# Interface changes in a minibinder against Cmr5

The target is the CRISPR type III-B/RAMP module-associated protein Cmr5 from Caloranaerobacter azorensis.

Target sequence: MVYVVLIKWVIQMSSRRISHYIVKCMEVLDNINSEDNIVDNEGRIPREFNGYISSFGACIIQNGLLPAVAFFENKNANSQQDRRKLMKIILKVLDEETKENSLFQYLLKNKSEEKILRKEIINIVIALQQVIRTYELV

Starting binder sequence: SLSKEEVLKKAWEIFEDARDFLKKVDDDDEEFKENIEEFEQLMDLIKNNPDEFWEKFKEALEELQ

In silico complex, binder last:
Amino acid sequence: MVYVVLIKWVIQMSSRRISHYIVKCMEVLDNINSEDNIVDNEGRIPREFNGYISSFGACIIQNGLLPAVAFFENKNANSQQDRRKLMKIILKVLDEETKENSLFQYLLKNKSEEKILRKEIINIVIALQQVIRTYELV
Amino acid sequence: SLSKEEVLKKAWEIFEDARDFLKKVDDDDEEFKENIEEFEQLMDLIKNNPDEFWEKFKEALEELQ
Repeated sequence: MVYVVLIKWVIQMSSRRISHYIVKCMEVLDNINSEDNIVDNEGRIPREFNGYISSFGACIIQNGLLPAVAFFENKNANSQQDRRKLMKIILKVLDEETKENSLFQYLLKNKSEEKILRKEIINIVIALQQVIRTYELV
Repeated sequence: SLSKEEVLKKAWEIFEDARDFLKKVDDDDEEFKENIEEFEQLMDLIKNNPDEFWEKFKEALEELQ
């Protein structure tokens, strides 16, 4: 509850891209299919996703956008929760109408815009970090 | 539970984490610089005028009800 009020206050105080993506992240988490969602049937998010989104942000900085997305879309990863769900959520936030199945394929198809997309995804990472904190973590 | 101390701590953590991440990105991007400044202004408000931050937060909370 406290984080929900703080986030809504930030939205009212800022017109930046981060505020725009906070709204879109909340809409995506409310509307995405349950099998792709990080929010469970009781409206809670596994605590590991808080760490995973931070690790994704760090990975972008250290290794670049495409390697970070590839690493997080690895279906053979040894992680407690399915990190690929974060990549699907980010894709829907970035382009709700896309026909692409994965963020990696989306980035390859739009490689000429990679610099712009990197900037947008960085803003989405910040927004998603804040939005995840508005949920009860389990 | 909406204690003043808990709200100020959680707000600081949110703003600090966002500010720190953008600084580590270290892109020469005007929008990122503006976002850093905005988060630092919010953190300065918490540090220097926590009662003002708390009153504005309570006003926002009342608007949600």

All structures and binding outcomes described here are computed predictions, not measurements.

## Binder helix 2 and its neighbors

For L42M, the prediction is improved binding to the target. In binder helix 2, L42 rests against target W9, and M42 keeps that contact while also reaching target M13. The flexible, unbranched methionine probably covers more of this nonpolar patch. L42M is carried into the template, the best design so far, from which each variant is made and against which it is judged.

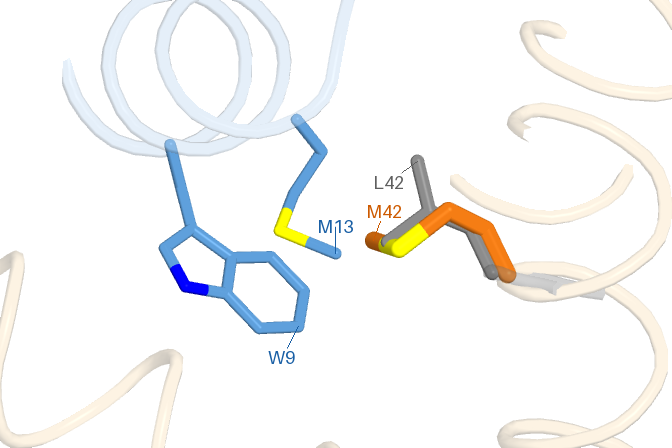
L42M is shown with target W9 and M13, with the old side chain in gray, the new one in orange and target residues in blue. The close-ups each come from a single predicted structure, whose polar contacts are dashed; the text follows the consensus of the predictions, so the two can differ.

L2N+M42L is predicted to make the binder less potent than the template. N2, in the binder's N-terminal loop, touches target V2 as leucine does, while the restored L42 keeps target W9 but gives up M13. Undoing the previous gain could account for the decline, so the effect of L2N is unresolved.

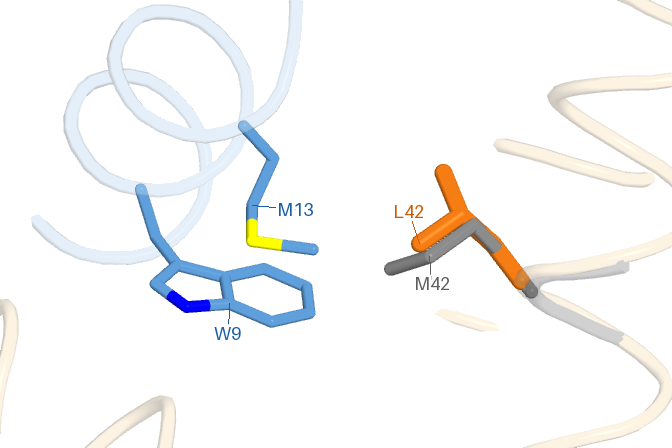
M42L is shown beside target W9 and M13.

Given I14Q+F32I, the binder is expected to bind far worse. In helix 1, I14 lies against target L6 and Q130, whereas Q14 touches target Y3 and hydrogen-bonds to R133. In helix 2, F32 covers target K119 and I122, but the smaller I32 makes no lasting contact. Lost nonpolar packing may outweigh the contacts gained, which include a salt bridge from binder E63 to target K8, although the two changes cannot be separated.

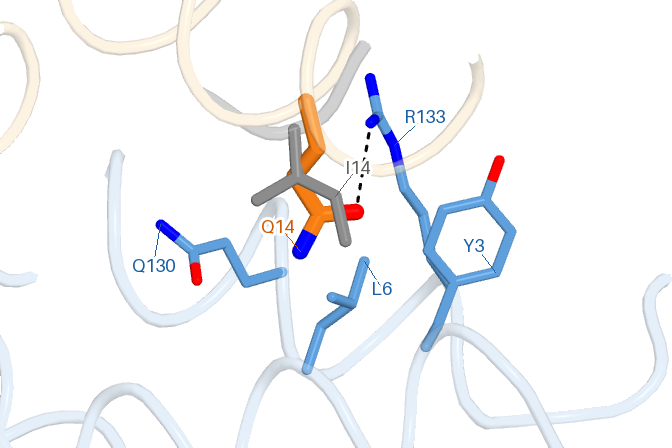
I14Q is shown among target Y3, L6, Q130 and R133.

N35E is computed to be strongly unfavorable for binding. N35 in helix 2 hydrogen-bonds to target S15 and touches I18. E35 keeps the I18 contact but trades the hydrogen bond for salt bridges with target R17 and K119, and binder K10 loses its packing against target Y3. Since binder D29 and E31 already pair with target K119, another carboxylate may crowd like charges together, or cost more to strip of water than its salt bridges repay.

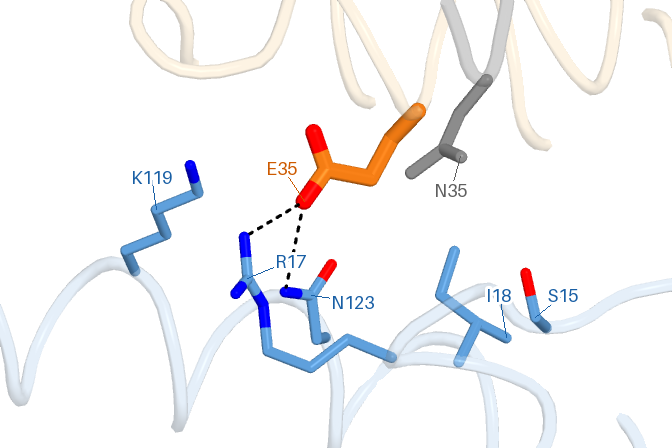
N35E is shown with target S15, R17, I18, K119 and N123.

## Binder helix 1, the acidic loop and the aromatic contacts

On its own, I14L seems to hurt predicted binding. L14 retains the isoleucine's contacts with target L6 and Q130 and adds R133, while binder M42 loses touch with target W9. The local contacts do not explain the decline, though the loss at M42 suggests a small shift in how the binder sits. The template keeps I14.

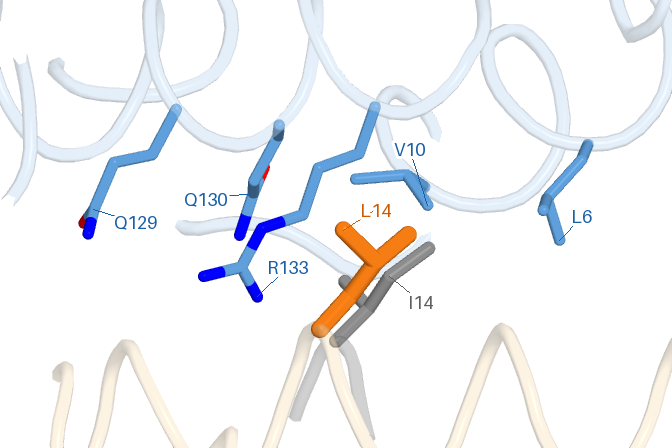
I14L is shown with target L6, V10, Q129, Q130 and R133.

Owing to D29E, the modelled complex weakens greatly. D29, in the loop between binder helices 1 and 2, lies against target K119 and forms a salt bridge with it. The variant cannot be placed reliably on the target, so its contacts are unknown. Glutamate keeps the charge and adds only a methylene, which suggests that the reach of aspartate, or its influence on loop shape, matters here.

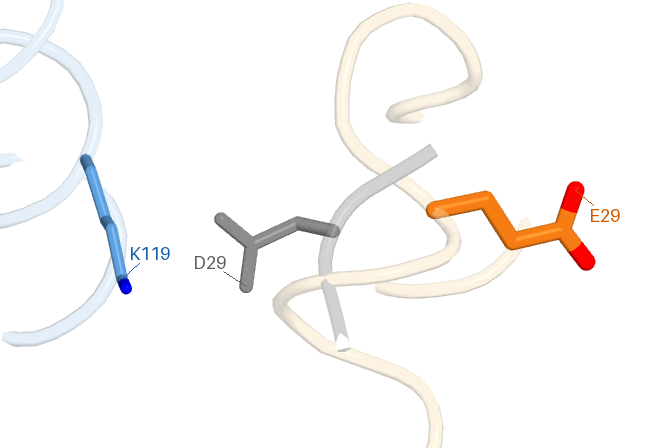
D29E is shown near target K119, with the variant overlaid on the template's pose.

The prediction for L22M+V25T+D29N+E31D is severely impaired binding. In the template, helix 1 residue L22 meets target I126, and V25 meets target I61 and I122, while binder D29 and E31 pair with target K119. No dependable bound arrangement emerges for the variant. It puts a hydroxyl at a nonpolar contact, neutralizes one acid and shortens another, and any of these, or the methionine, could contribute.

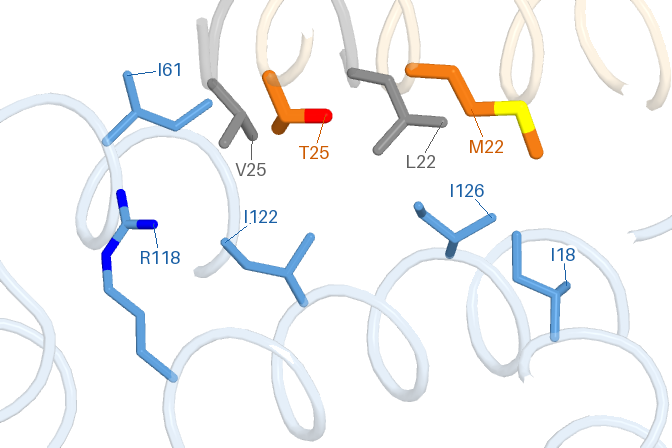
V25T and L22M are shown with target I18, I61, R118, I122 and I126.

F53L is expected to render the binder less potent than the template. F53 in helix 3 spans target L6 and W9, but L53 reaches only W9. Binder A11 also loses target L6, and binder N35 and F39 lose target I18, although binder K10 and D17 gain contacts with target R133. The aromatic ring probably fills a space that leucine cannot, helping to seat the neighboring helices.

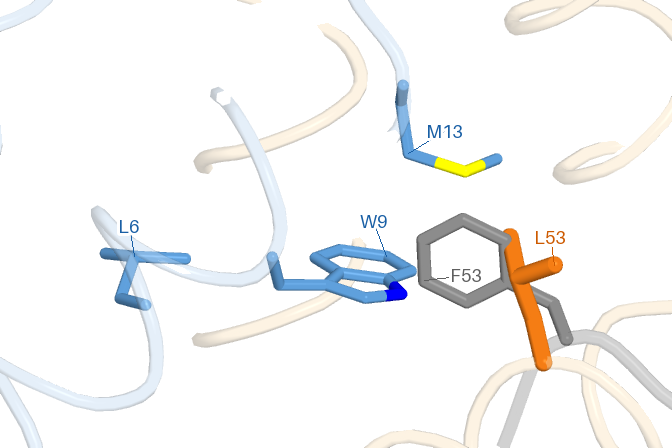
F53L is shown beside target L6, W9 and M13.

With F21Y+E31L, the binder is predicted to bind much worse. F21 in helix 1 occupies a hydrophobic site formed by target G57, I61, I122, V125 and I126. E31 in helix 2 lies along target R17 and forms a salt bridge with K119. The variant's position on the target is uncertain. Burying a hydroxyl and removing a charge pair are both plausible costs, but neither is tested alone.

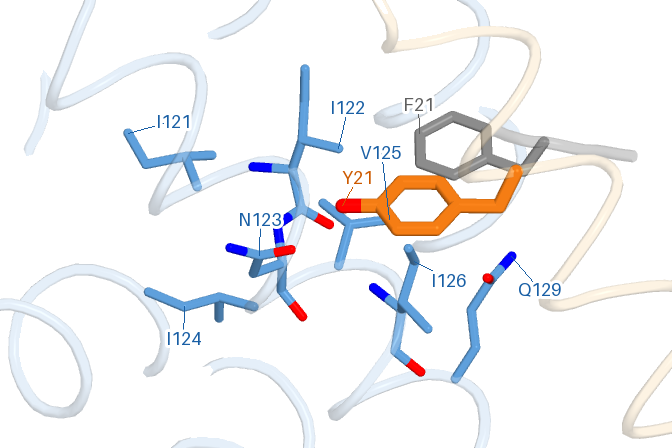
F21Y is shown with target I122, V125, I126 and nearby residues, with the variant overlaid on the template's pose.

D17Y+L22D+F32Y+F39Q is highly unfavorable for predicted binding. In the template's helix 1, D17 pairs with target R133 and L22 touches target I126. In its helix 2, F32 covers target K119 and I122, and F39 touches target I18. The variant yields no trustworthy complex. Losing the salt bridge while making several nonpolar contacts more polar probably suits this surface poorly, though no single change can be blamed.

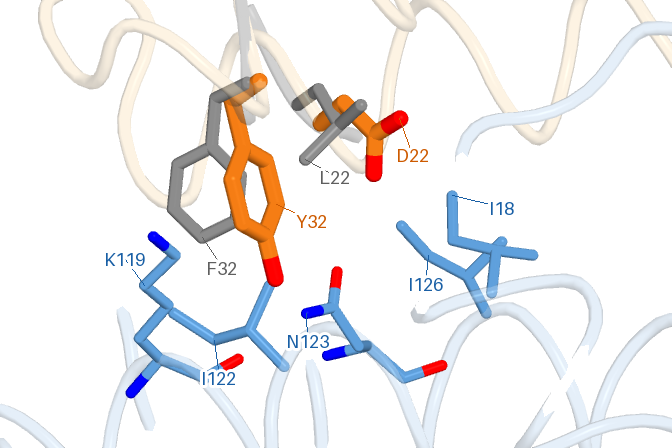
F32Y and L22D are shown with target I18, K119, I122, N123 and I126, with the variant overlaid on the template's pose.

## Contacts around the target's N-terminal segment and elsewhere

With A11G+I14K+D29E+F57R, the computed complex becomes far weaker. Binder A11, I14 and F57 all touch target L6 in the template, and F57, in helix 3, also meets target V2 and V5. The variant has no well-defined binding position. D29E is already very damaging alone, so any further cost of a helix-loosening glycine or of positive charges beside target L6 cannot be judged.

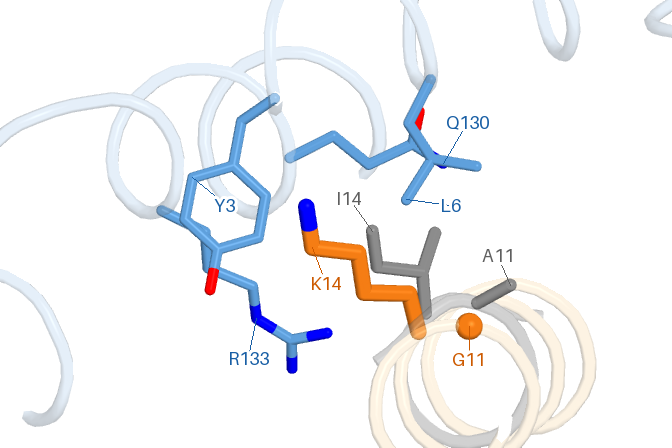
I14K and A11G are shown with target Y3, L6, Q130 and R133, with the variant overlaid on the template's pose.

K10A+E38D+M42L+L61D appears to hurt modelled binding. A10 in helix 1 still touches target Y3 but lacks the lysine's hydrogen bond to it. In helix 2, D38 exchanges contacts with target S14 and the S15 backbone for a salt bridge with R16, while L42 loses target M13 and only grazes W9. D61 in helix 3 stays against target V5, placing a charge on a nonpolar side chain. Reversing L42M probably contributes, but the shares of the four changes are unknown.

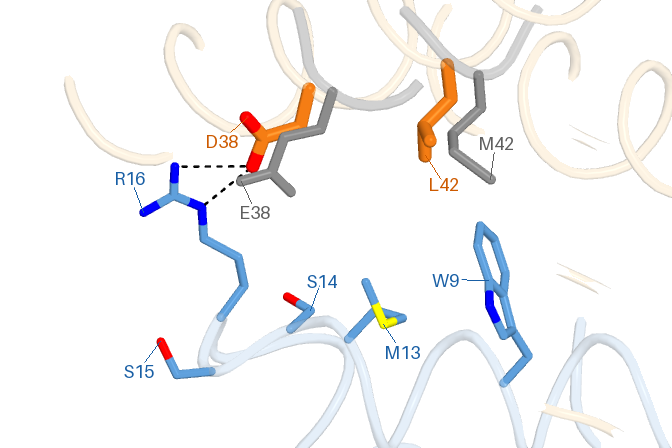
E38D and M42L are shown with target W9, M13, S14, S15 and R16.

For L2S+V25I+D29Y+E31Q, the computed result is greatly impaired binding. In the template, L2 touches target V2, V25 sits against target I61 and I122, and D29 and E31 pair with target K119. The variant's placement is too uncertain for contacts to be assigned. Removing both acidic partners of K119 is a reasonable explanation, though it is not isolated. The template still carries only L42M.

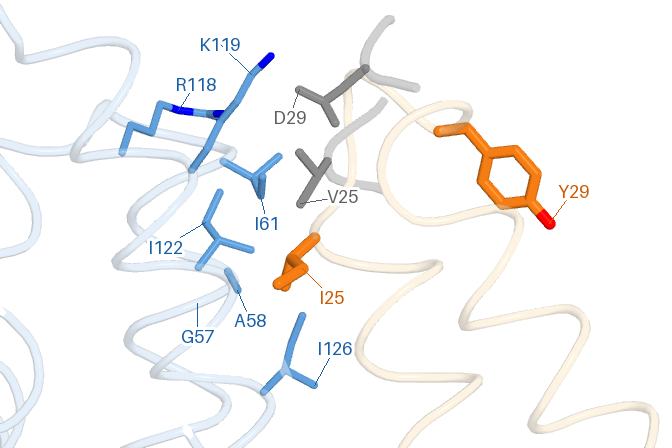
V25I and D29Y are shown with target G57, A58, I61, R118, K119, I122 and I126.

E38D+A60I is predicted to make the binder more potent than the template. D38 again gives up target S14 and S15 for a salt bridge with R16. In helix 3, A60 touches only target W9, whereas I60 reaches V5, K8 and W9. Binder E34 also gains a salt bridge with target R16, and binder L45 comes against target W9. The larger isoleucine plausibly fills spare room along the target helix, but the benefit belongs to the pair, and both changes enter the template.

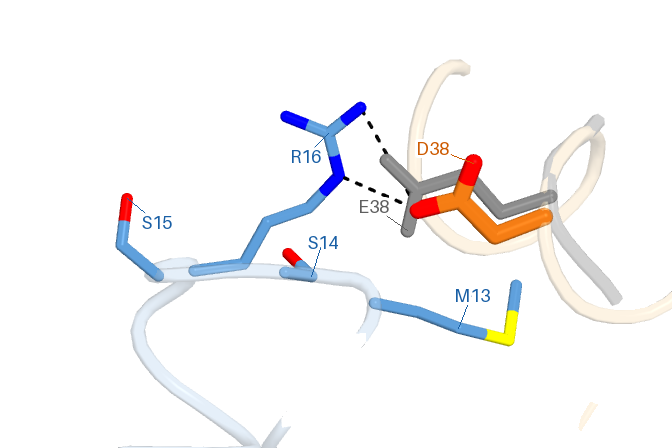
E38D is shown beside target M13, S14, S15 and R16.

If the binder is given L45F+F57Y, it is expected to bind worse. F45 in helix 2 meets target W9 as leucine does, and Y57 keeps the phenylalanine's contacts with target V2, V5 and L6. Among the shifts elsewhere, binder F15 gains target W9, while binder M42 loses target M13 and binder L64 loses target V4. Added bulk may disturb the packing around W9, but the contacts give no clear explanation. The template is unchanged.

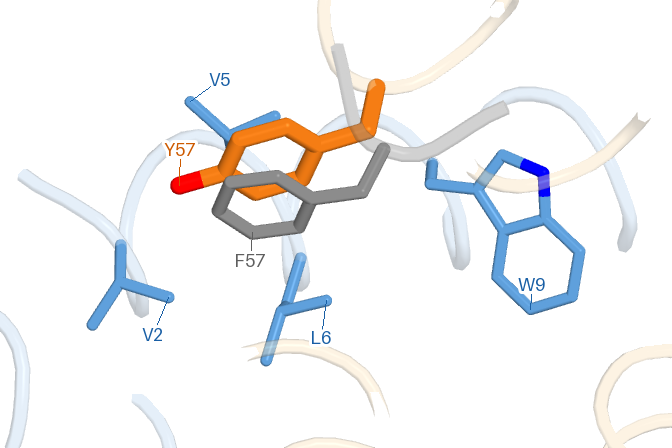
F57Y is shown with target V2, V5, L6 and W9.

I14L+F39Y+Q41R+F57Y is strongly favorable for predicted binding. In helix 2, F39 touches target I18, whereas Y39 hydrogen-bonds to target Q130. L14 keeps target Q130 and R133 but loses Y3, and Y57 keeps target V5 and L6 but loses V2. Position 41 in helix 2 has no persistent target contact before or after. Elsewhere, binder K10 gains target L6 and a hydrogen bond to the R133 backbone, while binder E31 loses its hydrogen bond to the backbone of target R17.

The new Y39 hydrogen bond is an attractive explanation, since I14L alone and F57Y with L45F both lower predicted binding. However, F39Y is not tested alone, and the changes may depend on one another. All four enter the template.

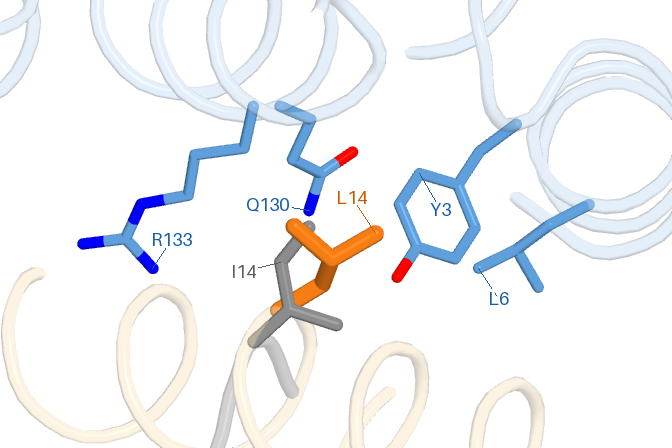
I14L is shown among target Y3, L6, Q130 and R133.

Owing to Y57E, the predicted complex weakens sharply. Y57 lies against target V5 and L6, while E57 leaves both to touch and hydrogen-bond to target W9. Binder A11 also loses target L6, and binder K10 loses target R133. The hydrogen bond apparently cannot replace an aromatic ring on this nonpolar surface, and the template keeps Y57.

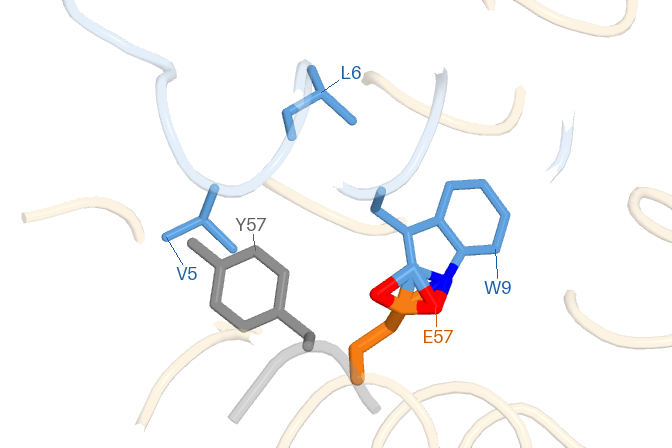
Y57E is shown beside target V5, L6 and W9.

## The whole interface

The best design overall carries I14L+E38D+F39Y+Q41R+L42M+F57Y+A60I. It is predicted to bind far better than the starting design, and its interface is modelled with confidence.

Final binder sequence: SLSKEEVLKKAWELFEDARDFLKKVDDDDEEFKENIEDYERMMDLIKNNPDEFWEKYKEILEELQ

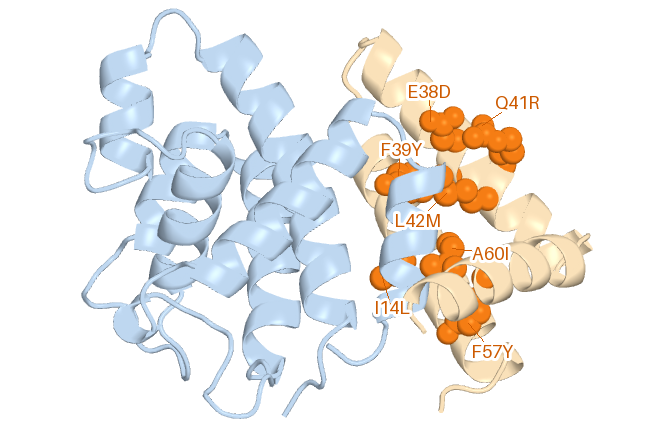
The final complex is shown with the target in pale blue, the binder in pale orange and the side chains that differ from the start as orange spheres.

The predictions favor broad hydrophobic coverage of the target's N-terminal helix, at V5, L6, W9 and M13. Single changes support methionine over leucine at binder position 42, phenylalanine over leucine at 53, and an aromatic ring over glutamate at 57. Isoleucine at 60 extends this coverage and is favored together with aspartate at 38.

A second hydrophobic patch, around target I61, I122, V125 and I126, is covered by binder F21, L22, V25 and F32. Every variant that alters these fares much worse, though always with several changes at once. Beside this patch, the favored designs keep binder D27 opposite target R118, and binder D29 and E31 opposite target K119. Near target Q130 and R133, the best design offers K10, an aliphatic residue at 14, an acid at 17 and a hydrogen-bonding tyrosine at 39, with leucine at 14 favored only in combination.

The predictions argue against glutamate at binder positions 29, 35 and 57 and, less directly, against making the hydrophobic contacts smaller or charged. They favor keeping the nonpolar packing and the acidic loop intact, since an added salt bridge or hydrogen bond does not by itself ensure better predicted binding.